Reading a nanobody interface through its side chains

How does a protein get a grip on a surface that is part grease and part charge? That is the problem posed by our target, a bacterial DUF3303 domain-containing protein. The site is a helical stretch with a strand beside it, where proline, isoleucine and phenylalanine lie among lysine, glutamine and glutamate. A binder has to cover nonpolar surface while compensating any polar group that it takes away from water.

Here is the target: MRMLLKVQMEVEAANRAIKDGSLPKIIQRFTEAAKPEGVWFTALGGKRTMVAVFDLASTAQIPPLAEPFFTELNASFEINPAMDAADLQAGLSKL

And here is the nanobody we start from: DVQLVESGGGLVQAGGSLRLSCAASGFTLKNSYVYWGRQAPGKGREWVSGIIVKINLPAYASSVKGRFTISRDNAKNTLYLQMNNLKPEDTALYYCAKYDADGGDARDYWGQGTQVTVSS

Co-folded model of the target and the binder:
């Protein structure tokens, strides 16, 4: 199932992870596990934010995907099903 | 076997440039996080620069930002560090590393390093 992920990193934790080089390791761990179709970096609510789109094969993947962000970046982890244009059109055609 | 072999170090005057190479074997750079670290005499290891190759995301320590550029050649399976405007405080043993997060068992693989000495 295609998912939209938004990770907002706590400011001080992200600052430390940038300085010591651990932030790229956290991101690499995510990209290896989730194999995202796209990753974007932005600022939302004054916090460094990763936005990603990936295929979730099982909800059992959620805790191991989220854990590094929770524990090392004290981050929020928001995840939702996402529709591309084809999915949306298929759904609208049933109305 | 994962192997990382650094080259391109040497003695250079302050303000000069060097390009370091890291030949990788036993894995493909394309799917890896690879990085450069350094260790100055009497000090601990310091992360310098890394790249998440799959998403083409380079990162730099604040001490080298604007002076150093990380790059790679996926066809040659080789990582590079272009070092410009070198300073005496850049004197260190430079090593490349691979971070392996596969299977949930995170670990790092290290090269032996190449010496960079910057004279004042």
């Amino acid at each position: 199932m295609r998912m939209l992920l938004k990770v907002q990193m706590e400011v001080e934790a992200a600052n430390r992870a940038i300085k010591d080089g651990s932030l790229p390791k956290i991101i690499q761990r995510f990209t290896e596990a989730a194999k995202p179709e796209g990753v974007w970096f932005t600022a939302l609510g004054g916090k460094r934010t990763m936005v990603a789109v990936f295929d979730l094969a099982s909800t059992a993947q959620i805790p191991p995907l989220a854990e590094p962000f929770f524990t090392e970046l004290n981050a929020s982890f928001e995840i939702n099903p996402a529709m591309d244009a084809a999915d949306l059109q298929a759904g609208l055609s049933k109305l | 076997d994962v192997q990382l072999v650094e080259s391109g170090g040497g003695l250079v005057q302050a303000g000069g440039s060097l390009r370091l190479s890291c030949a990788a074997s036993g894995f493909t750079l394309k799917n890896s996080y690879v990085y450069w670290g350094r260790q100055a005499p009497g000090k601990g290891r310091e992360w310098v620069s890394g790249i998440i190759v799959k998403i083409n995301l380079p990162a730099y320590a604040s001490s080298v930002k604007g002076r150093f550029t990380i790059s790679r050649d996926n066809a040659k399976n080789t990582l590079y560090l272009q070092m410009n405007n070198l300073k005496p405080e850049d004197t260190a043993l430079y090593y490349c590393a691979k971070y392996d997060a596969d299977g949930g068992d995170a670990r790092d693989y290290w090269g032996q390093g190449t010496q960079v000495t910057v004279s004042s």

All the structures here come from a model, and every effect on binding is predicted from those modelled interfaces, with nothing measured. Residues are numbered straight along each chain, without an antibody numbering scheme.

In the starting complex, the nanobody's CDR1 loop lies against P24, K25 and Q28 of the target helix. CDR2 reaches the target's P24, I27 and, on the strand, F41, while CDR3 runs along the helix from K25 to E32. The nanobody's framework residue W47 rests on the target's D20 and G21. In each round we mutate the best design so far, which I call the working design, and compare the variant with it.

We begin with Y33I in CDR1 and Y99E in CDR3, which together are predicted to strongly disfavor binding. Both tyrosines lie against the target's K25 and Q28, and Y33 also covers its P24. With a smaller branched side chain in one place and a carboxylate in the other, the model finds no reliable way to dock the nanobody. Lost aromatic packing is a plausible cause, but this round cannot divide the blame between the mutations.

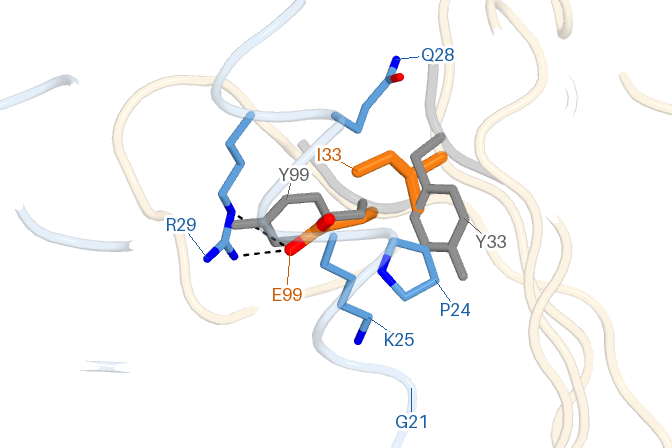
Y33I and Y99E are shown with old side chains in gray, new ones in orange, and the target's G21, P24, K25, Q28 and R29 in blue. Only one of the repeated predictions is pictured each time, with dashes for its possible hydrogen bonds; a bond that most other predictions lack is treated as absent in the text.

The D100A variant, changed in CDR3, is predicted to bind about as well as the working design. The aspartate sits close to the target's E32, another negative charge, whereas the alanine makes no lasting contact. You might expect relief from repulsion, but any such benefit seems too small to matter, and we keep D100.

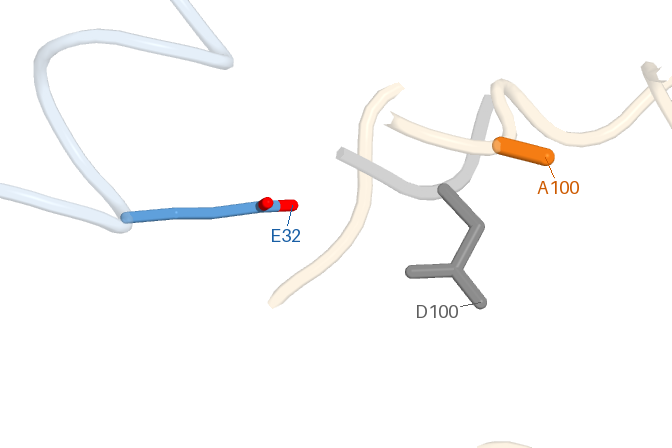
D100A is shown near the target's E32.

Taken alone, I52T in CDR2 is expected to make binding far weaker. The isoleucine nestles against the target's P24 and I27, and with threonine the complex has no dependable arrangement. Threonine keeps the branched shape but brings a hydroxyl, which is probably costly to bury against such nonpolar partners.

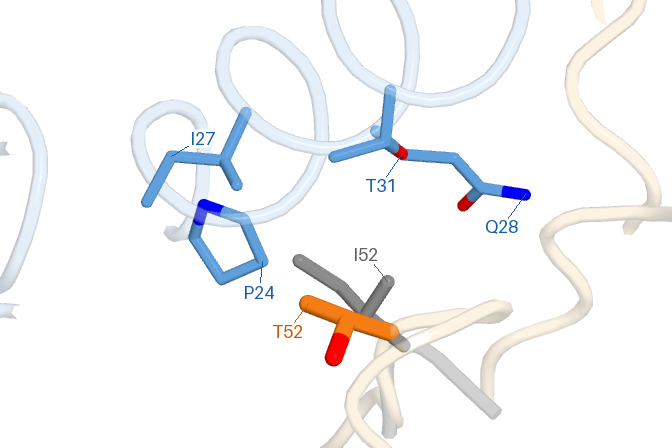
I52T is shown with the target's P24, I27, Q28 and T31.

Back in CDR3, D102S has a roughly neutral influence on predicted binding. Aspartate and serine alike only graze the target's E32, so this position appears to contribute little. The working design stays as it is.

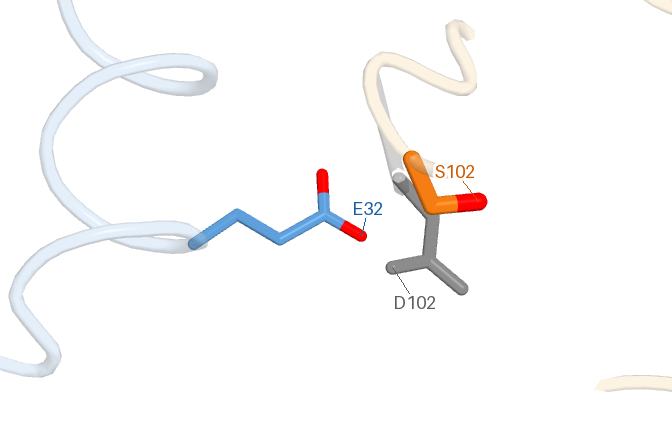
D102S is shown beside the target's E32.

The D108Q variant, also in CDR3, is predicted to be a far weaker binder. D108 forms a salt bridge with the target's K25, and with glutamine the model cannot place the nanobody with any certainty. An amide can still make hydrogen bonds, so the result suggests that the negative charge is what counts.

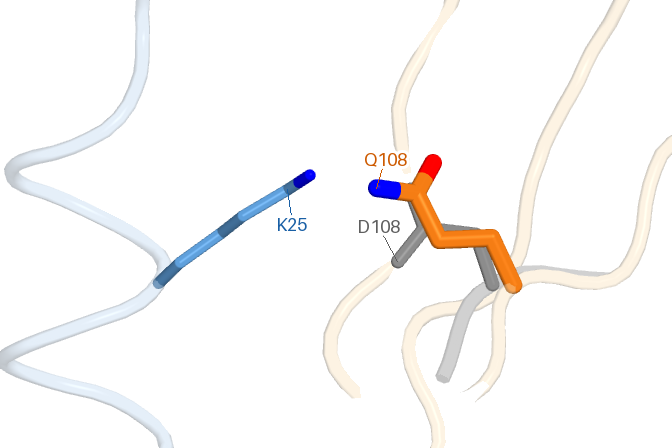
D108Q is shown with the target's K25, with the variant overlaid on the earlier design's pose.

On its own, I52L in CDR2 is expected to leave binding about as tight as before. Leucine keeps the contacts with the target's P24 and I27 and also reaches Q28. Apparently this spot accepts a hydrocarbon of a different shape, but the extra reach brings no clear gain, and the mutation is not carried forward.

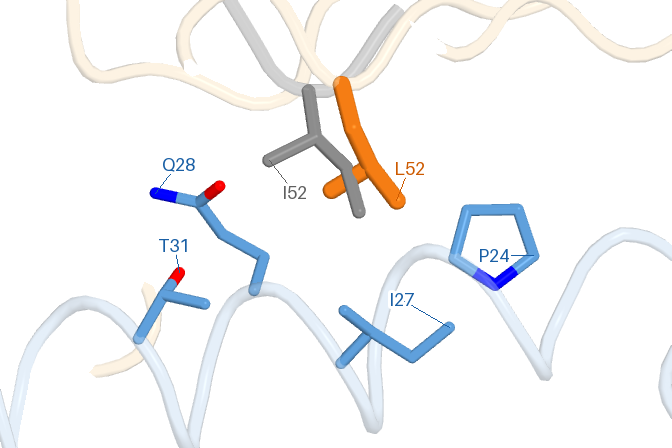
I52L is shown with the target's P24, I27, Q28 and T31.

D108I in CDR3 strongly disfavors binding in the model. Isoleucine offers the target's K25 nothing in place of the salt bridge, and no convincing complex emerges. A polar and a nonpolar replacement have now fared alike, which strengthens the case for the charge.

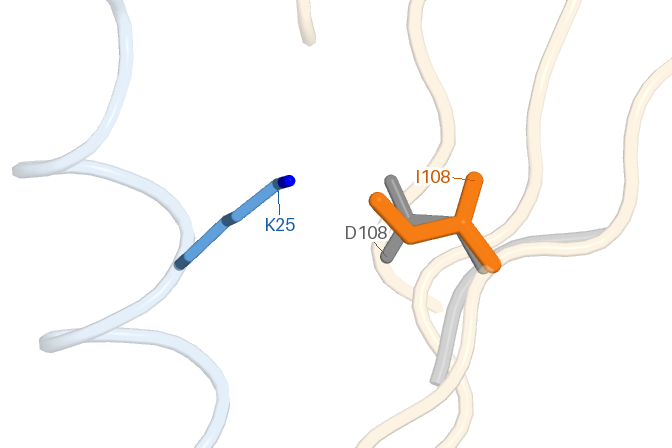
D108I is shown with the target's K25, with the variant overlaid on the earlier design's pose.

The Y33M variant, in CDR1, is computed to be a much weaker binder than the working design. The tyrosine spans the target's P24, K25 and Q28, while the methionine variant has no trustworthy docking. This time position 33 changes by itself, and we can infer that a flexible, greasy chain is a poor substitute for that flat ring and its hydroxyl.

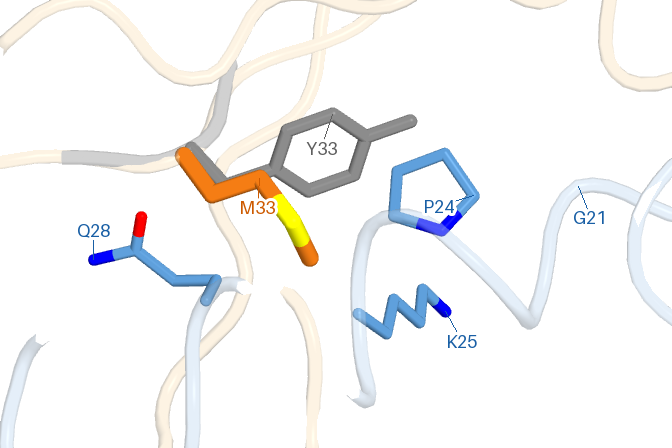
Y33M is overlaid on the earlier design's pose, with the target's G21, P24, K25 and Q28.

Taken as a pair, I52V in CDR2 and Y99F in CDR3 are expected to tighten binding, and both enter the working design. Valine still meets the target's P24 and I27, and phenylalanine still meets its K25 and Q28. The differences appear elsewhere. The nanobody's Y33 gains a backbone hydrogen bond with the target's Q28, and its I55 now touches V39 on the target strand. Meanwhile its W47 loses contact with the target's D20, and its D100 is no longer close to the target's E32.

Perhaps slightly smaller side chains let the loops settle differently, though we cannot credit either mutation separately. Notice that valine has nearly the shape of threonine, which points to polarity more than size as the trouble with I52T.

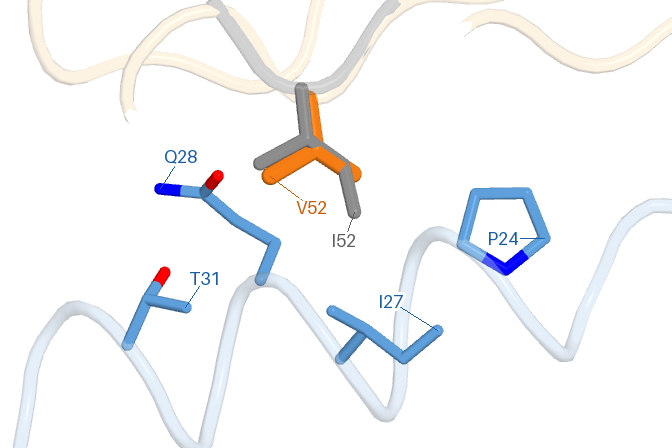
I52V is shown with the target's P24, I27, Q28 and T31.

D105E in CDR3 has essentially no influence on predicted binding. Neither side chain holds a steady contact with the target, and the charge is unchanged, so there is little reason to expect a difference. We keep D105.

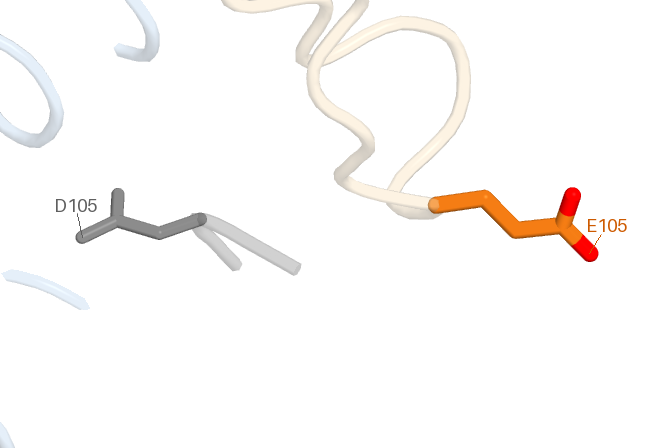
D105E is shown with the old binder overlaid on the new pose and no target residue near enough to draw.

The I55R variant, in CDR2, is predicted to be a far weaker binder. In the working design, I55 tucks against the target's T31, V39 and F41, between helix and strand. With arginine the model loses any clear picture of the complex, probably because a long, charged side chain fits this largely nonpolar patch badly.

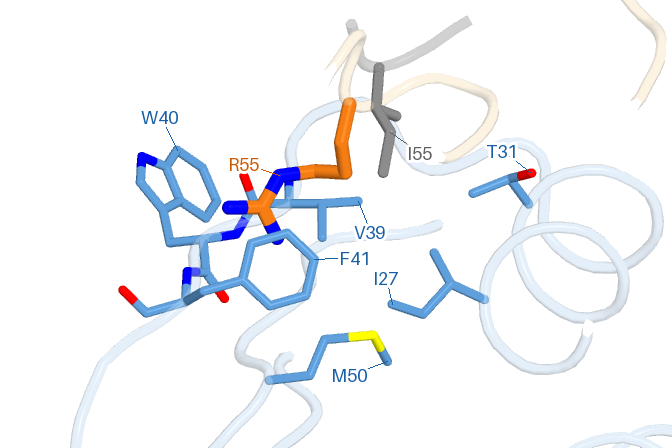
I55R is overlaid on the earlier design's pose, with the target's I27, T31, V39, W40, F41 and M50.

Y33M, now made on the updated working design, is again expected to bind far less tightly. Here the tyrosine has its backbone hydrogen bond with the target's Q28 as well as its packing along the helix, and methionine again leaves the docking uncertain. The mutations at 52 and 99 do not seem to have eased the dependence on Y33.

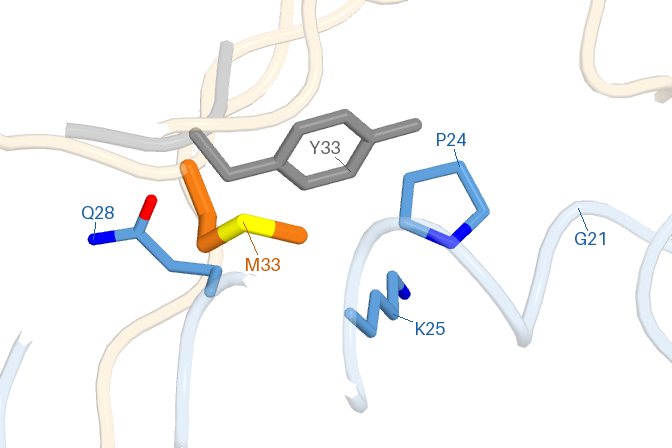
Y33M is overlaid on the pose of the design it comes from, with the target's G21, P24, K25 and Q28.

S32H and Y33V, neighbors in CDR1, together strongly disfavor predicted binding. The nanobody's S32 only brushes the target's Q28, whereas Y33 is closely engaged with the helix, and the double variant finds no reliable placement. Given the methionine results, losing tyrosine is the likelier cause, but histidine has not been tested separately.

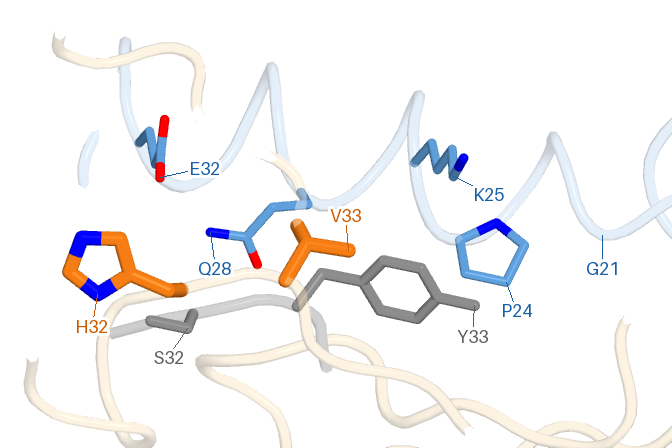
S32H and Y33V are overlaid on the earlier design's pose, with the target's G21, P24, K25, Q28 and E32.

The L57Y variant, in CDR2, is predicted to be a stronger binder, and it becomes the working design. Leucine touches the target's I27 and F41, while tyrosine keeps I27 and trades F41 for P24. Aromatic rings often pack well against proline, so that new partnership may account for the gain.

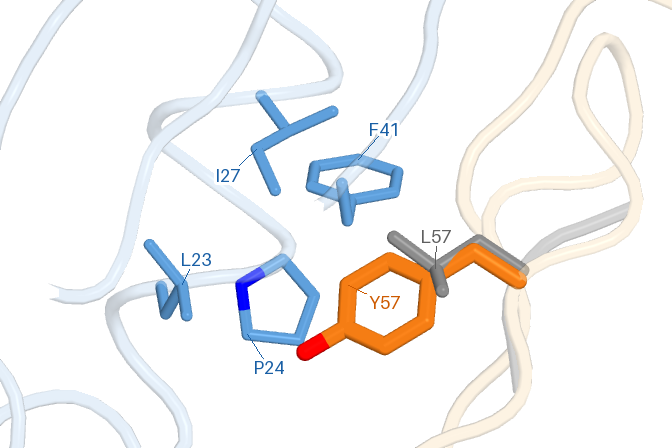
L57Y is shown with the target's L23, P24, I27 and F41.

By itself, Y33W in CDR1 is expected to loosen binding greatly. Tyrosine's fit over the target's P24, K25 and Q28 gives way to a complex that the model cannot settle. So an aromatic ring is apparently not enough, and the larger indole may simply be too bulky for this space.

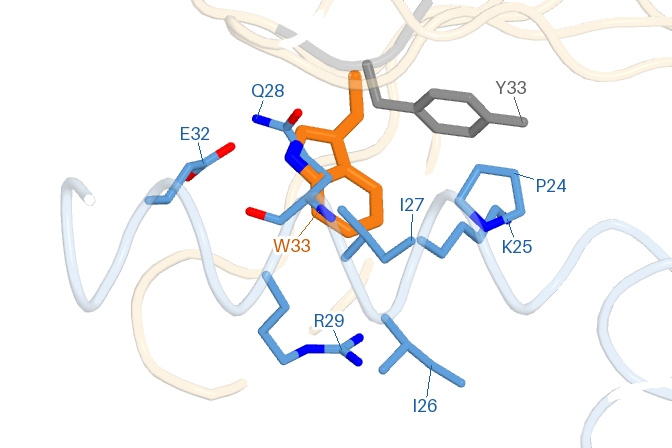
Y33W is overlaid on the earlier design's pose, with the target's P24 through R29 and E32.

Next door, S32Q has a roughly neutral influence on modelled binding. Serine skims the target's Q28, and the longer glutamine skims both Q28 and E32 without engaging either firmly. This looks like the rim of the interface, and we keep S32.

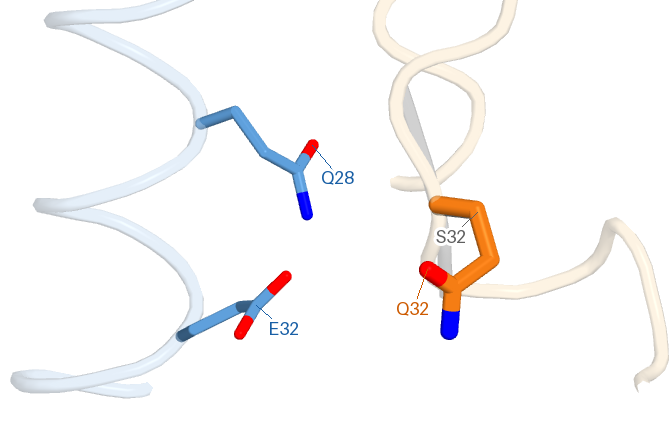
S32Q is shown with the target's Q28 and E32.

The K54A variant, in CDR2, is computed to be a stronger binder, and we carry it forward. Neither the lysine nor the alanine makes a persistent contact with the target. The mutation removes a positive charge and a flexible chain, but the contacts do not explain the improvement.

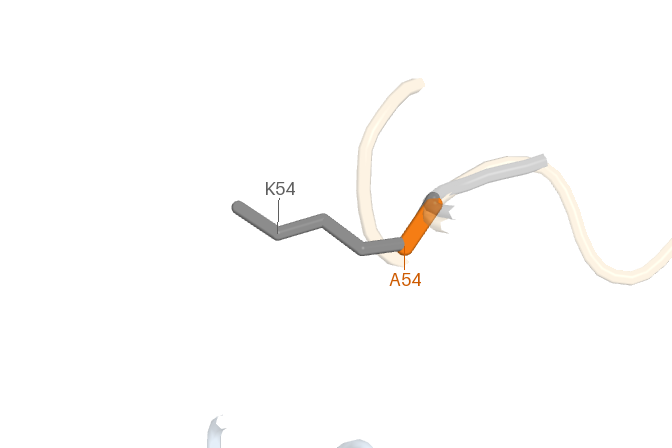
K54A is shown with no target residue near enough to draw.

Taken alone, the Y33G variant in CDR1 is expected to bind far less tightly, and it is set aside. Position 33 gives up its packing on the target's P24, K25 and Q28 and its hydrogen bond with Q28. The nanobody shifts, and the glycine makes a backbone hydrogen bond with the target's E32 instead.

The effects spread. The nanobody's N31 loses its backbone hydrogen bond with the target's Q28, and its Y35 and I55 come away from the target's K25 and V39, respectively. In exchange, its W47 meets the target's K25, its A54 meets the target's T31, and its I51 makes a backbone hydrogen bond with Q28. These new contacts do not make up the loss, which suggests that Y33 helps position the whole interface.

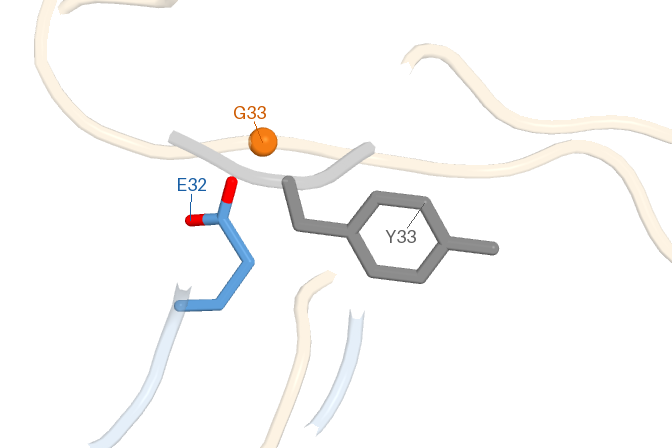
Y33G is shown with the target's E32, with the old binder overlaid on the new pose.

The best design in the series therefore carries I52V, K54A, L57Y and Y99F. It is predicted to bind far better than the starting nanobody, and its interface is modelled with confidence.

Here is its sequence: DVQLVESGGGLVQAGGSLRLSCAASGFTLKNSYVYWGRQAPGKGREWVSGIVVAINYPAYASSVKGRFTISRDNAKNTLYLQMNNLKPEDTALYYCAKFDADGGDARDYWGQGTQVTVSS

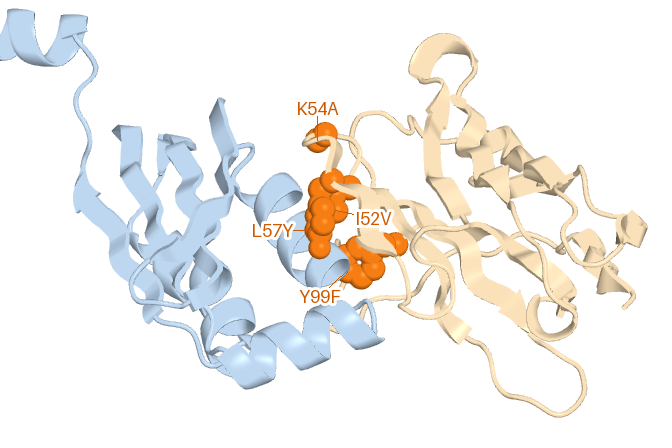
The whole final complex is shown with the target in pale blue, the binder in pale orange, and the side chains that differ from the start as orange spheres.

So what does this target want from a binder? The predictions favor aromatic cover over its helix at P24, K25 and Q28, with tyrosine at nanobody position 33 and a ring at 99, which is phenylalanine in the best design. They favor a negative charge at 108, paired with the target's K25. In CDR2 they favor a hydrocarbon side chain at 52 against the target's P24, isoleucine at 55 against its V39 and F41, and tyrosine at 57 against its P24 and I27. Alanine is preferred to lysine at 54, for reasons that remain unclear.

The single mutations tried at nanobody positions 32, 100, 102 and 105 make little predicted difference. What the predictions warn against is replacing Y33, whether with something smaller or larger, neutralizing D108, or bringing a hydroxyl to 52 or an arginine to 55, where the target offers mostly nonpolar surface.